Designing a nanobody against a FecR C-terminal domain protein

The target is the protein FecR C-terminal domain-containing protein from Fusobacterium: MKRFTLTIFLILNTLIFSSALNRDIDIIDMPLHEVLAVLSKETGKNLICSKEAKDIVIDTYFNKGEDVNSVLQFLAETYDLSLKKENNTTIFIK

The starting nanobody, numbered sequentially rather than by an antibody scheme, is: DVQLVESGGGLVQPGGSLRLSCAASESISSRDSLAWYRQGPGEQRELVAVIYRKDKTYYADSVKGRFTISRDNAKNMVYLLMSNLRPEDTAVYYCNRRGREPWGQGTQVTVSS

Folding the sequences together gives this model.
């Protein structure tokens, strides 16, 4: 009983910091659509890409605690993609 | 296709410094990351450091704060500056494109008192 209460508090504190990565992420030659699936799971954001961008090969690294918006901008700049935000969705467009 | 040649190894005392070099046989693409690995006697090859596009870097926990990876794209060179060396850093060091065959001959680093 008491351990459940402590666990709930720890989970809630983690959710407060969901705007930053919770762990280091090393991406080795992964297609963009797979990278976005990993980042969606880590951040809770809905991240998708255009059909033309889905197979762009990504090779990069992100540190725990990096700001999620900075991560998305870095991906877009590095791989020559545009970002379009619609509500809770961010779309990477080639 | 691309050959990577390691150099700059040697014998140093604990606490010393050494700079390793990695020469590429042809232009290194800005799309490719390059890494340093090391392998001690009887051990598996382990990742030490990586340099990515835009000079973003990664370091294994065992070398953070002591090693610095860098590159000079004009010279097709990647470097590993090793500082505050310890006996545990003794290994053959390899420069490689993130685990792709073939591996080079490597360069021996020996840290002993």
């Amino acid at each position: 009983m008491k351990r459940f209460t402590l666990t709930i508090f720890l989970i809630l504190n983690t959710l407060i910091f969901s705007s930053a990565l919770n762990r280091d992420i090393d991406i080795i030659d992964m297609p963009l659509h797979e990278v976005l699936a990993v980042l969606s799971k880590e951040t809770g954001k809905n991240l998708i890409c255009s059909k033309e961008a889905k197979d762009i090969v990504i090779d990069t690294y992100f540190n725990k605690g990096e700001d999620v918006n900075s991560v998305l901008q870095f991906l877009a700049e590095t791989y020559d993609l545009s970002l379009k935000k619609e509500n809770n969705t961010t779309i990477f467009i080639k | 296709d691309v050959q990577l040649v390691e150099s700059g190894g040697g014998l140093v005392q604990p606490g010393g410094s050494l700079r390793l070099s990695c020469a590429a046989s042809e232009s290194i693409s800005s799309r490719d990351s390059l890494a340093w690995y090391r392998q001690g006697p009887g051990e598996q090859r382990e990742l030490v450091a990586v340099i990515y596009r835009k000079d973003k870097t990664y370091y294994a926990d065992s070398v953070k704060g002591r090693f610095t990876i860098s590159r000079d794209n004009a010279k097709n060179m990647v470097y590993l500056l090793m500082s505050n060396l310890r006996p545990e850093d003794t290994a053959v060091y390899y420069c490689n494109r993130r685990g792709r065959e073939p591996w080079g001959q490597g360069t021996q680093v020996t840290v002993s008192s």

All structures and outcomes here are computed predictions, and none is a laboratory measurement.

What does S33N/R53H do to the starting design, our first reference? The predicted effect is negative. In the reference, Ser33 in CDR1 hydrogen-bonds to the target's Asp59, and Arg53 in CDR2 rests against the target's Thr78 and Tyr79. The candidate has no reliable docked position, and either mutation could be responsible.

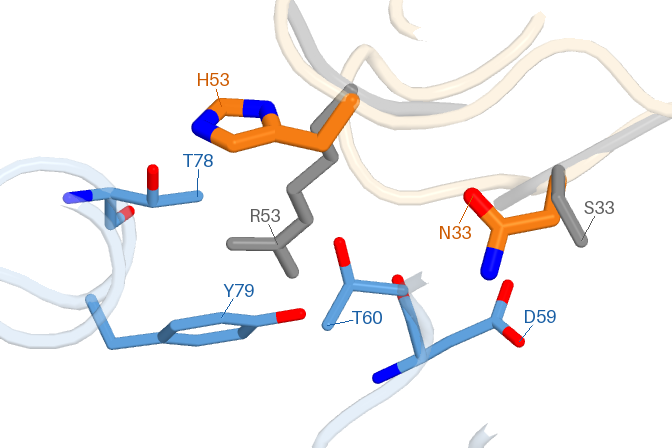
S33N/R53H laid onto the reference pose by target Asp59, Thr60, Thr78 and Tyr79, with old side chains gray, new ones orange and target residues blue. Throughout, dashed lines are the polar contacts of just the one model drawn; the text counts only contacts that most of the models share.

How does Y52Q, in CDR2, fare? Its predicted effect is negative, and the binding mode becomes uncertain. The binder's Tyr52 hydrogen-bonds to target Asp26 and lies against Asp59, Thr60 and Tyr61. Glutamine can form hydrogen bonds too, but probably replaces the ring's packing poorly.

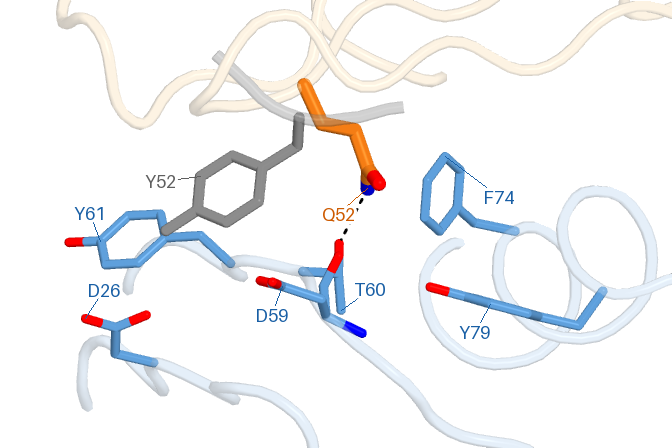
Y52Q with target Asp26, Asp59, Thr60 and Tyr61.

What about D32Y/Y52K? The pair has a negative predicted effect. Asp32 in CDR1 only grazes target Asp59, so losing Tyr52 removes more existing contact. Still, the candidate cannot be placed with confidence, and the two mutations cannot be judged separately.

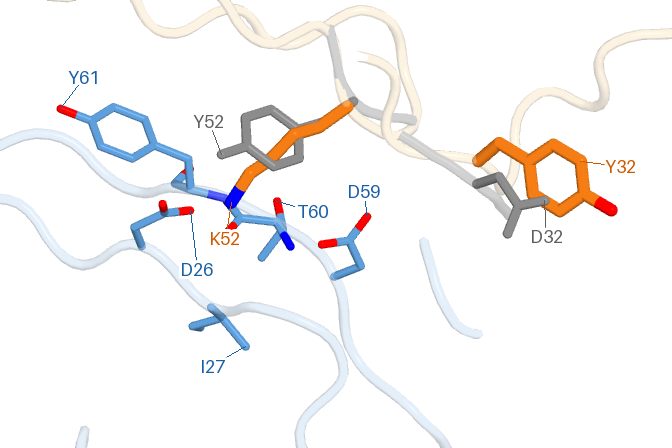
D32Y/Y52K laid onto the reference pose by target Asp26, Asp59 and Tyr61.

What happens with Y58I? The predicted effect is negative, with no dependable pose. The binder's Tyr58, in CDR2, leans on the target's Tyr61. Isoleucine is hydrophobic but shorter and branched, which suggests that this contact benefits from a flat ring.

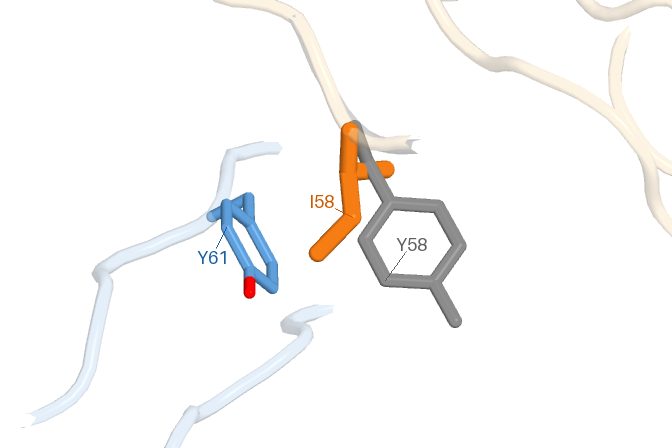
Y58I laid onto the reference pose beside target Tyr61.

How does Y52R compare with the reference? It is negative in predicted effect. Arginine might in principle pair with target Asp26 or Asp59, yet no convincing complex emerges. As with glutamine, a flexible polar side chain seems a poor substitute for Tyr52 against target Thr60 and Tyr61.

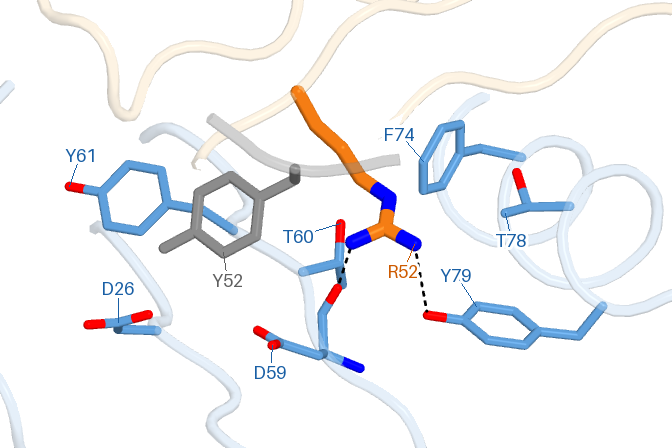
Y52R with target Asp26, Asp59, Thr60 and Tyr61.

What comes of Y52F/R98Y? A negative predicted effect, and an unresolved pose. Phe52 lacks the hydroxyl that bonds to target Asp26. Meanwhile Arg98 in CDR3, which sits against target Ile28, gives up its salt bridges to Asp26 and Asp59. Removing both partners of Asp26 may be the cost.

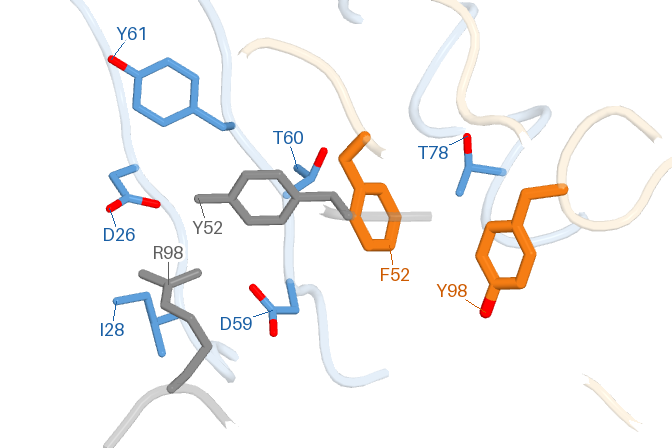
Y52F/R98Y with target Asp26, Ile28, Asp59 and Tyr61.

And T57W/R98F? Here the predicted effect is negative. Thr57 in CDR2 merely brushes target Tyr61, while Phe98 cannot form the salt bridges of Arg98. The docking is too uncertain to show whether the lost charge or the added bulk matters more.

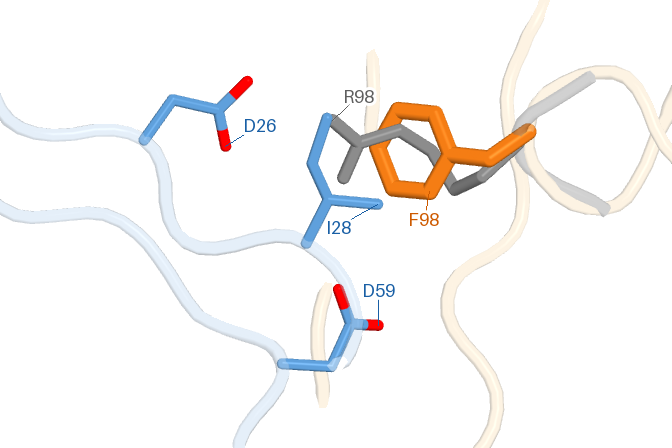
R98F laid onto the reference pose by target Asp26, Ile28 and Asp59.

What does Y52V/R53A do? The predicted effect is positive, and this candidate becomes the reference. Of the tyrosine's contacts, Val52 keeps only target Thr60. Ala53 just reaches target Phe74 and Thr78, where the arginine lay against Thr78 and Tyr79.

The gains appear in CDR1, where Arg31 now hydrogen-bonds to the backbone of target Thr78 and forms a salt bridge with Asp80, and Ser33 bonds to the backbone of Asp59. Smaller CDR2 side chains may let the binder settle differently, though this candidate cannot divide the credit between them.

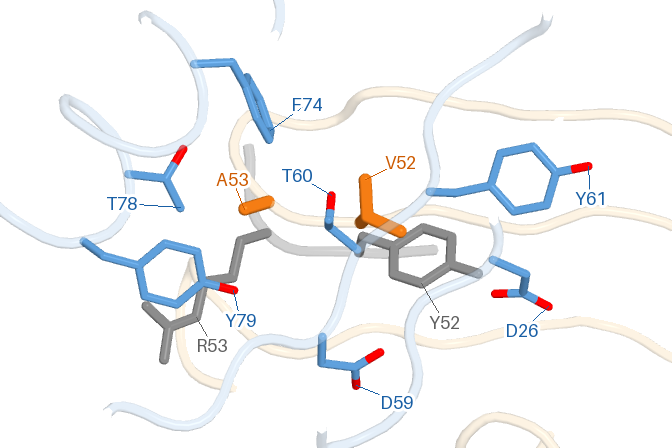
Y52V/R53A with target Thr60, Phe74, Thr78 and Tyr79.

How does S33R fare on this background? Its predicted effect is strongly positive, so it is carried forward into the reference. Ser33 hydrogen-bonded only to target Asp59. Arg33 extends along Asp59 and Ile28 and forms a salt bridge with Asp26, a good chemical match for acidic strands with a hydrophobic residue among them.

The binder's Arg98 surrenders its own bridge to Asp26 and moves against target Asp29. In CDR2, Val50 gains contact with target Tyr61, and Tyr58 with Asn63.

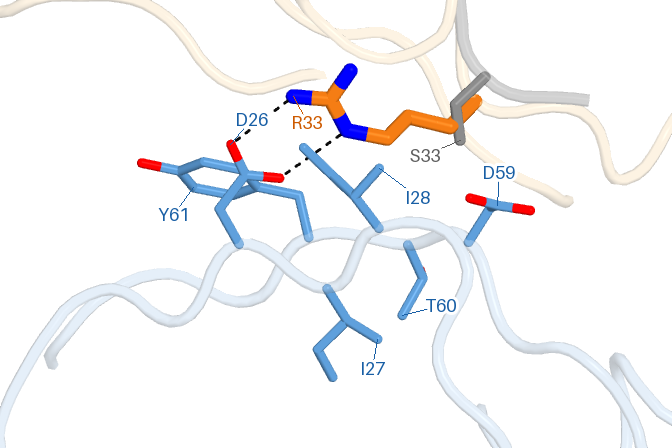
S33R with target Asp26, Ile28 and Asp59.

What about V52N? The predicted effect is strongly negative, and the complex loses its well-defined pose. In the reference, Val52 nestles against target Thr60 and Phe74. Asparagine is similar in size but polar, so this spot probably needs a nonpolar surface.

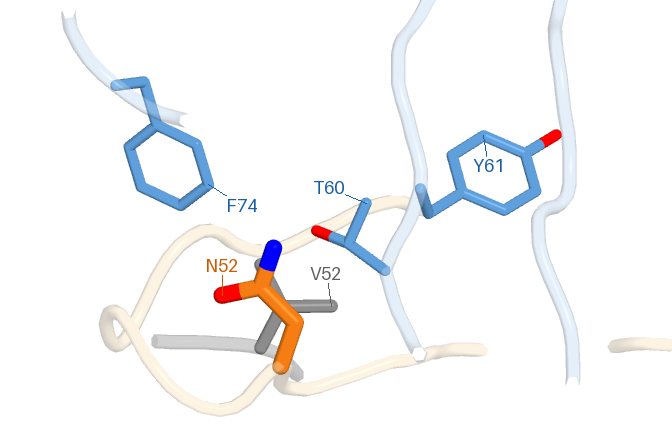
V52N laid onto the reference pose by target Thr60, Tyr61 and Phe74.

What happens with A53V? It has a large negative predicted effect. Val53 touches the same target helix residues as alanine, Phe74 and Thr78, but its neighbors suffer. The binder's Arg31 loses its salt bridge to Asp80, and Lys54 loses both Phe74 and its bridge to Glu77. The branched side chain may hold the loops away from the helix.

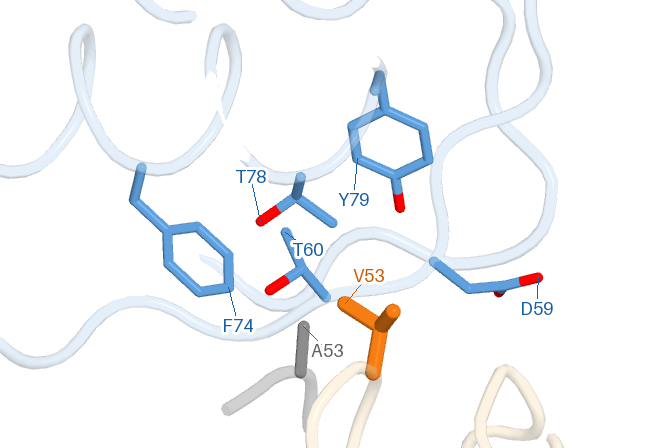
A53V with target Phe74, Thr78 and Tyr79.

How does R33A turn out? Strongly negative, in predicted effect. Ala33 still touches target Asp59 but reaches neither Asp26 nor Ile28. The binder's Arg98 returns to Asp26 and bonds to the backbone of Thr60, abandoning Asp29. That rearrangement apparently cannot replace a long, charged side chain at 33.

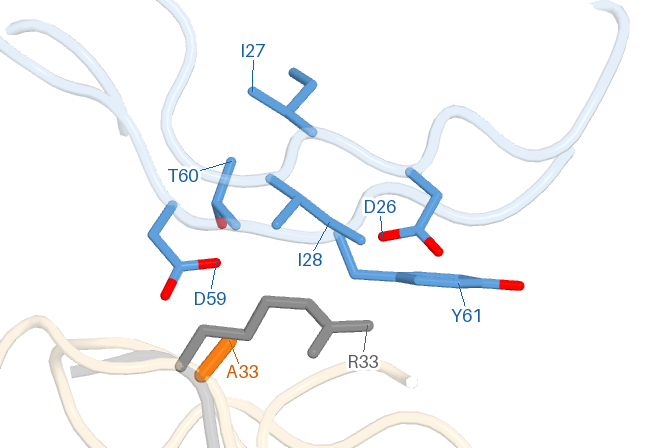
R33A with target Asp26, Ile28 and Asp59.

What does A53R, restoring the starting residue, do? The predicted effect is negative. Arg53 keeps target Phe74 and Thr78 and adds a hydrogen bond to Thr78, while the binder's Lys56 and Arg100 gain packing on target Phe62 and Asp29, respectively. However, Lys54 leaves Phe74 and Glu77, and Tyr58 leaves Asn63. Both replacements for Ala53 thus dislodge Lys54, although arginine costs less than valine, perhaps because it can bend aside.

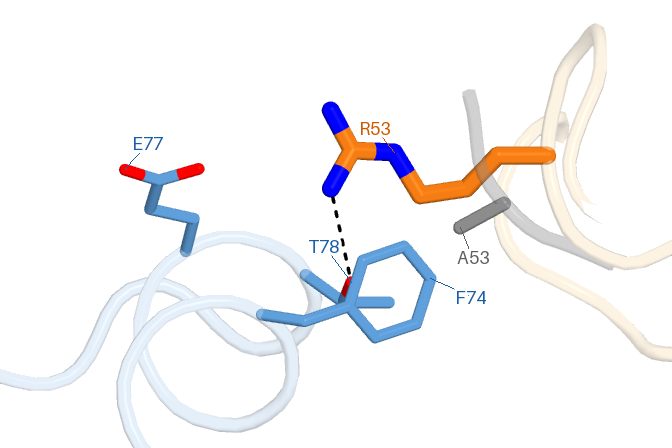
A53R with target Phe74, Glu77 and Thr78.

And R31G? This mutation's predicted effect is negative. The binder's Arg31 lies across target Thr78 and Tyr79 at the helix end and pairs with Asp80. Glycine has only a faint contact with target Asp59, so the missing packing and salt bridge likely explain the drop.

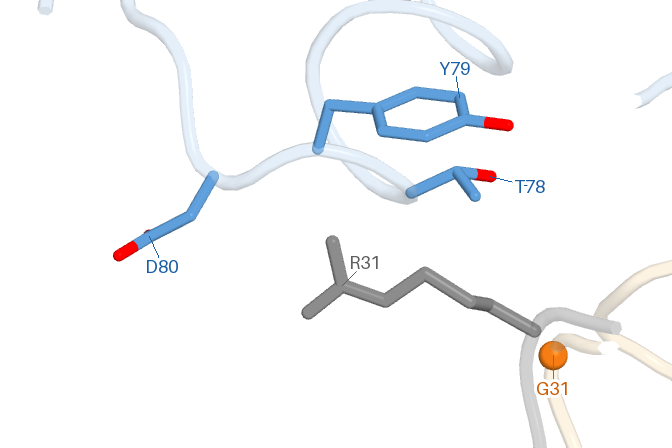
R31G with target Thr78, Tyr79 and Asp80.

How does R33K/R100N compare? Together they have a negative predicted effect. Lys33 gives up target Ile28 but is well connected, bridging Asp26 and Asp59 and bonding to the backbones of Ile27 and Thr60. In CDR3, Asn100 makes no lasting contact where arginine paired with target Asp29, and Arg98 no longer rests on that aspartate. The losses at Asp29 are a plausible cause, but lysine is not tested alone.

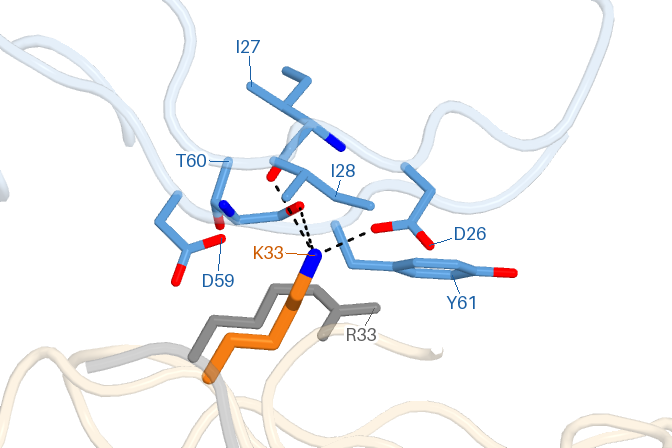
R33K with target Asp26, Ile27, Asp59 and Thr60.

What comes of R98N? The predicted effect is positive, making this candidate the reference. Arg98 lay against target Ile28 and Asp29, with salt bridges to Asp29 and Asp59, whereas Asn98 simply touches Asp59. These contacts alone do not explain the gain. Possibly, with the binder's Arg33 and Arg100 serving the same acidic patch, another arginine crowds it.

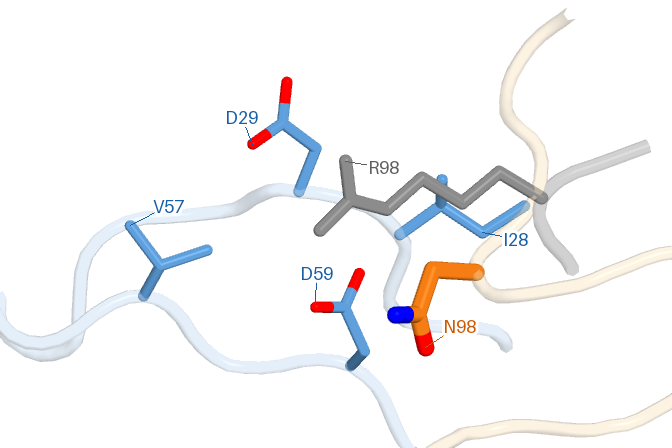
R98N with target Ile28, Asp29 and Asp59.

What about R31F/R100M? The predicted effect is large and negative. The binder's Arg31 engaged target Thr78, Tyr79 and Asp80, and Arg100 bridged Asp29 and Asp59, but neither hydrophobic replacement holds a stable contact. Ala53 also loses target Phe74, Lys54 loses Glu77, and Asn98 shifts from Asp59 to Ile28. The binder's Leu47 newly meets target Tyr61, which seems little compensation for two charged anchors.

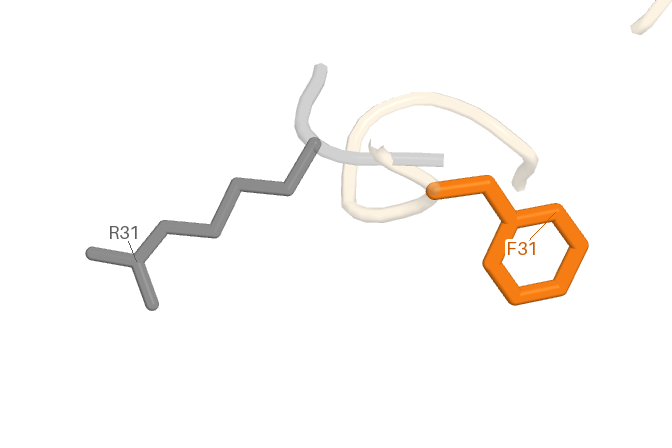
R31F with the old binder laid onto the new pose, and no target residue close enough to draw.

The best design overall carries S33R/Y52V/R53A/R98N. It has a confidently modelled interface, and its predicted effect relative to the start is strongly positive: DVQLVESGGGLVQPGGSLRLSCAASESISSRDRLAWYRQGPGEQRELVAVIVAKDKTYYADSVKGRFTISRDNAKNMVYLLMSNLRPEDTAVYYCNRNGREPWGQGTQVTVSS

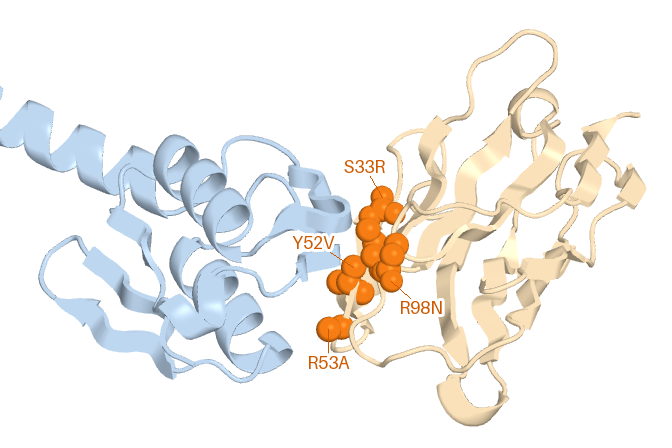
The whole final complex, with the target pale blue, the binder pale orange and the side chains that differ from the start as orange spheres.

For this target, the predictions favor positive charges that reach its acidic residues. Binder Arg33, the most clearly supported, pairs with target Asp26 while covering Ile28, Asp59 and Thr60. Arg31 holds the helix end and Asp80. Arg100 pairs with Asp29 and Asp59, though it is only changed alongside other mutations. Lys54 and Lys56 meet Glu77 and Glu66, but are never varied. More charge is not always favored, since asparagine beats arginine at 98 once Arg33 is present.

Between these charges, the predictions favor compact nonpolar side chains, with Val52 on target Thr60 and Ala53 against Phe74 and Thr78, alongside the ring of Tyr58, which joins Val50 on target Tyr61. They argue against glutamine, asparagine or arginine at 52, enlarging Ala53, swapping Tyr58 for isoleucine, and trimming the arginines at 31 and 33.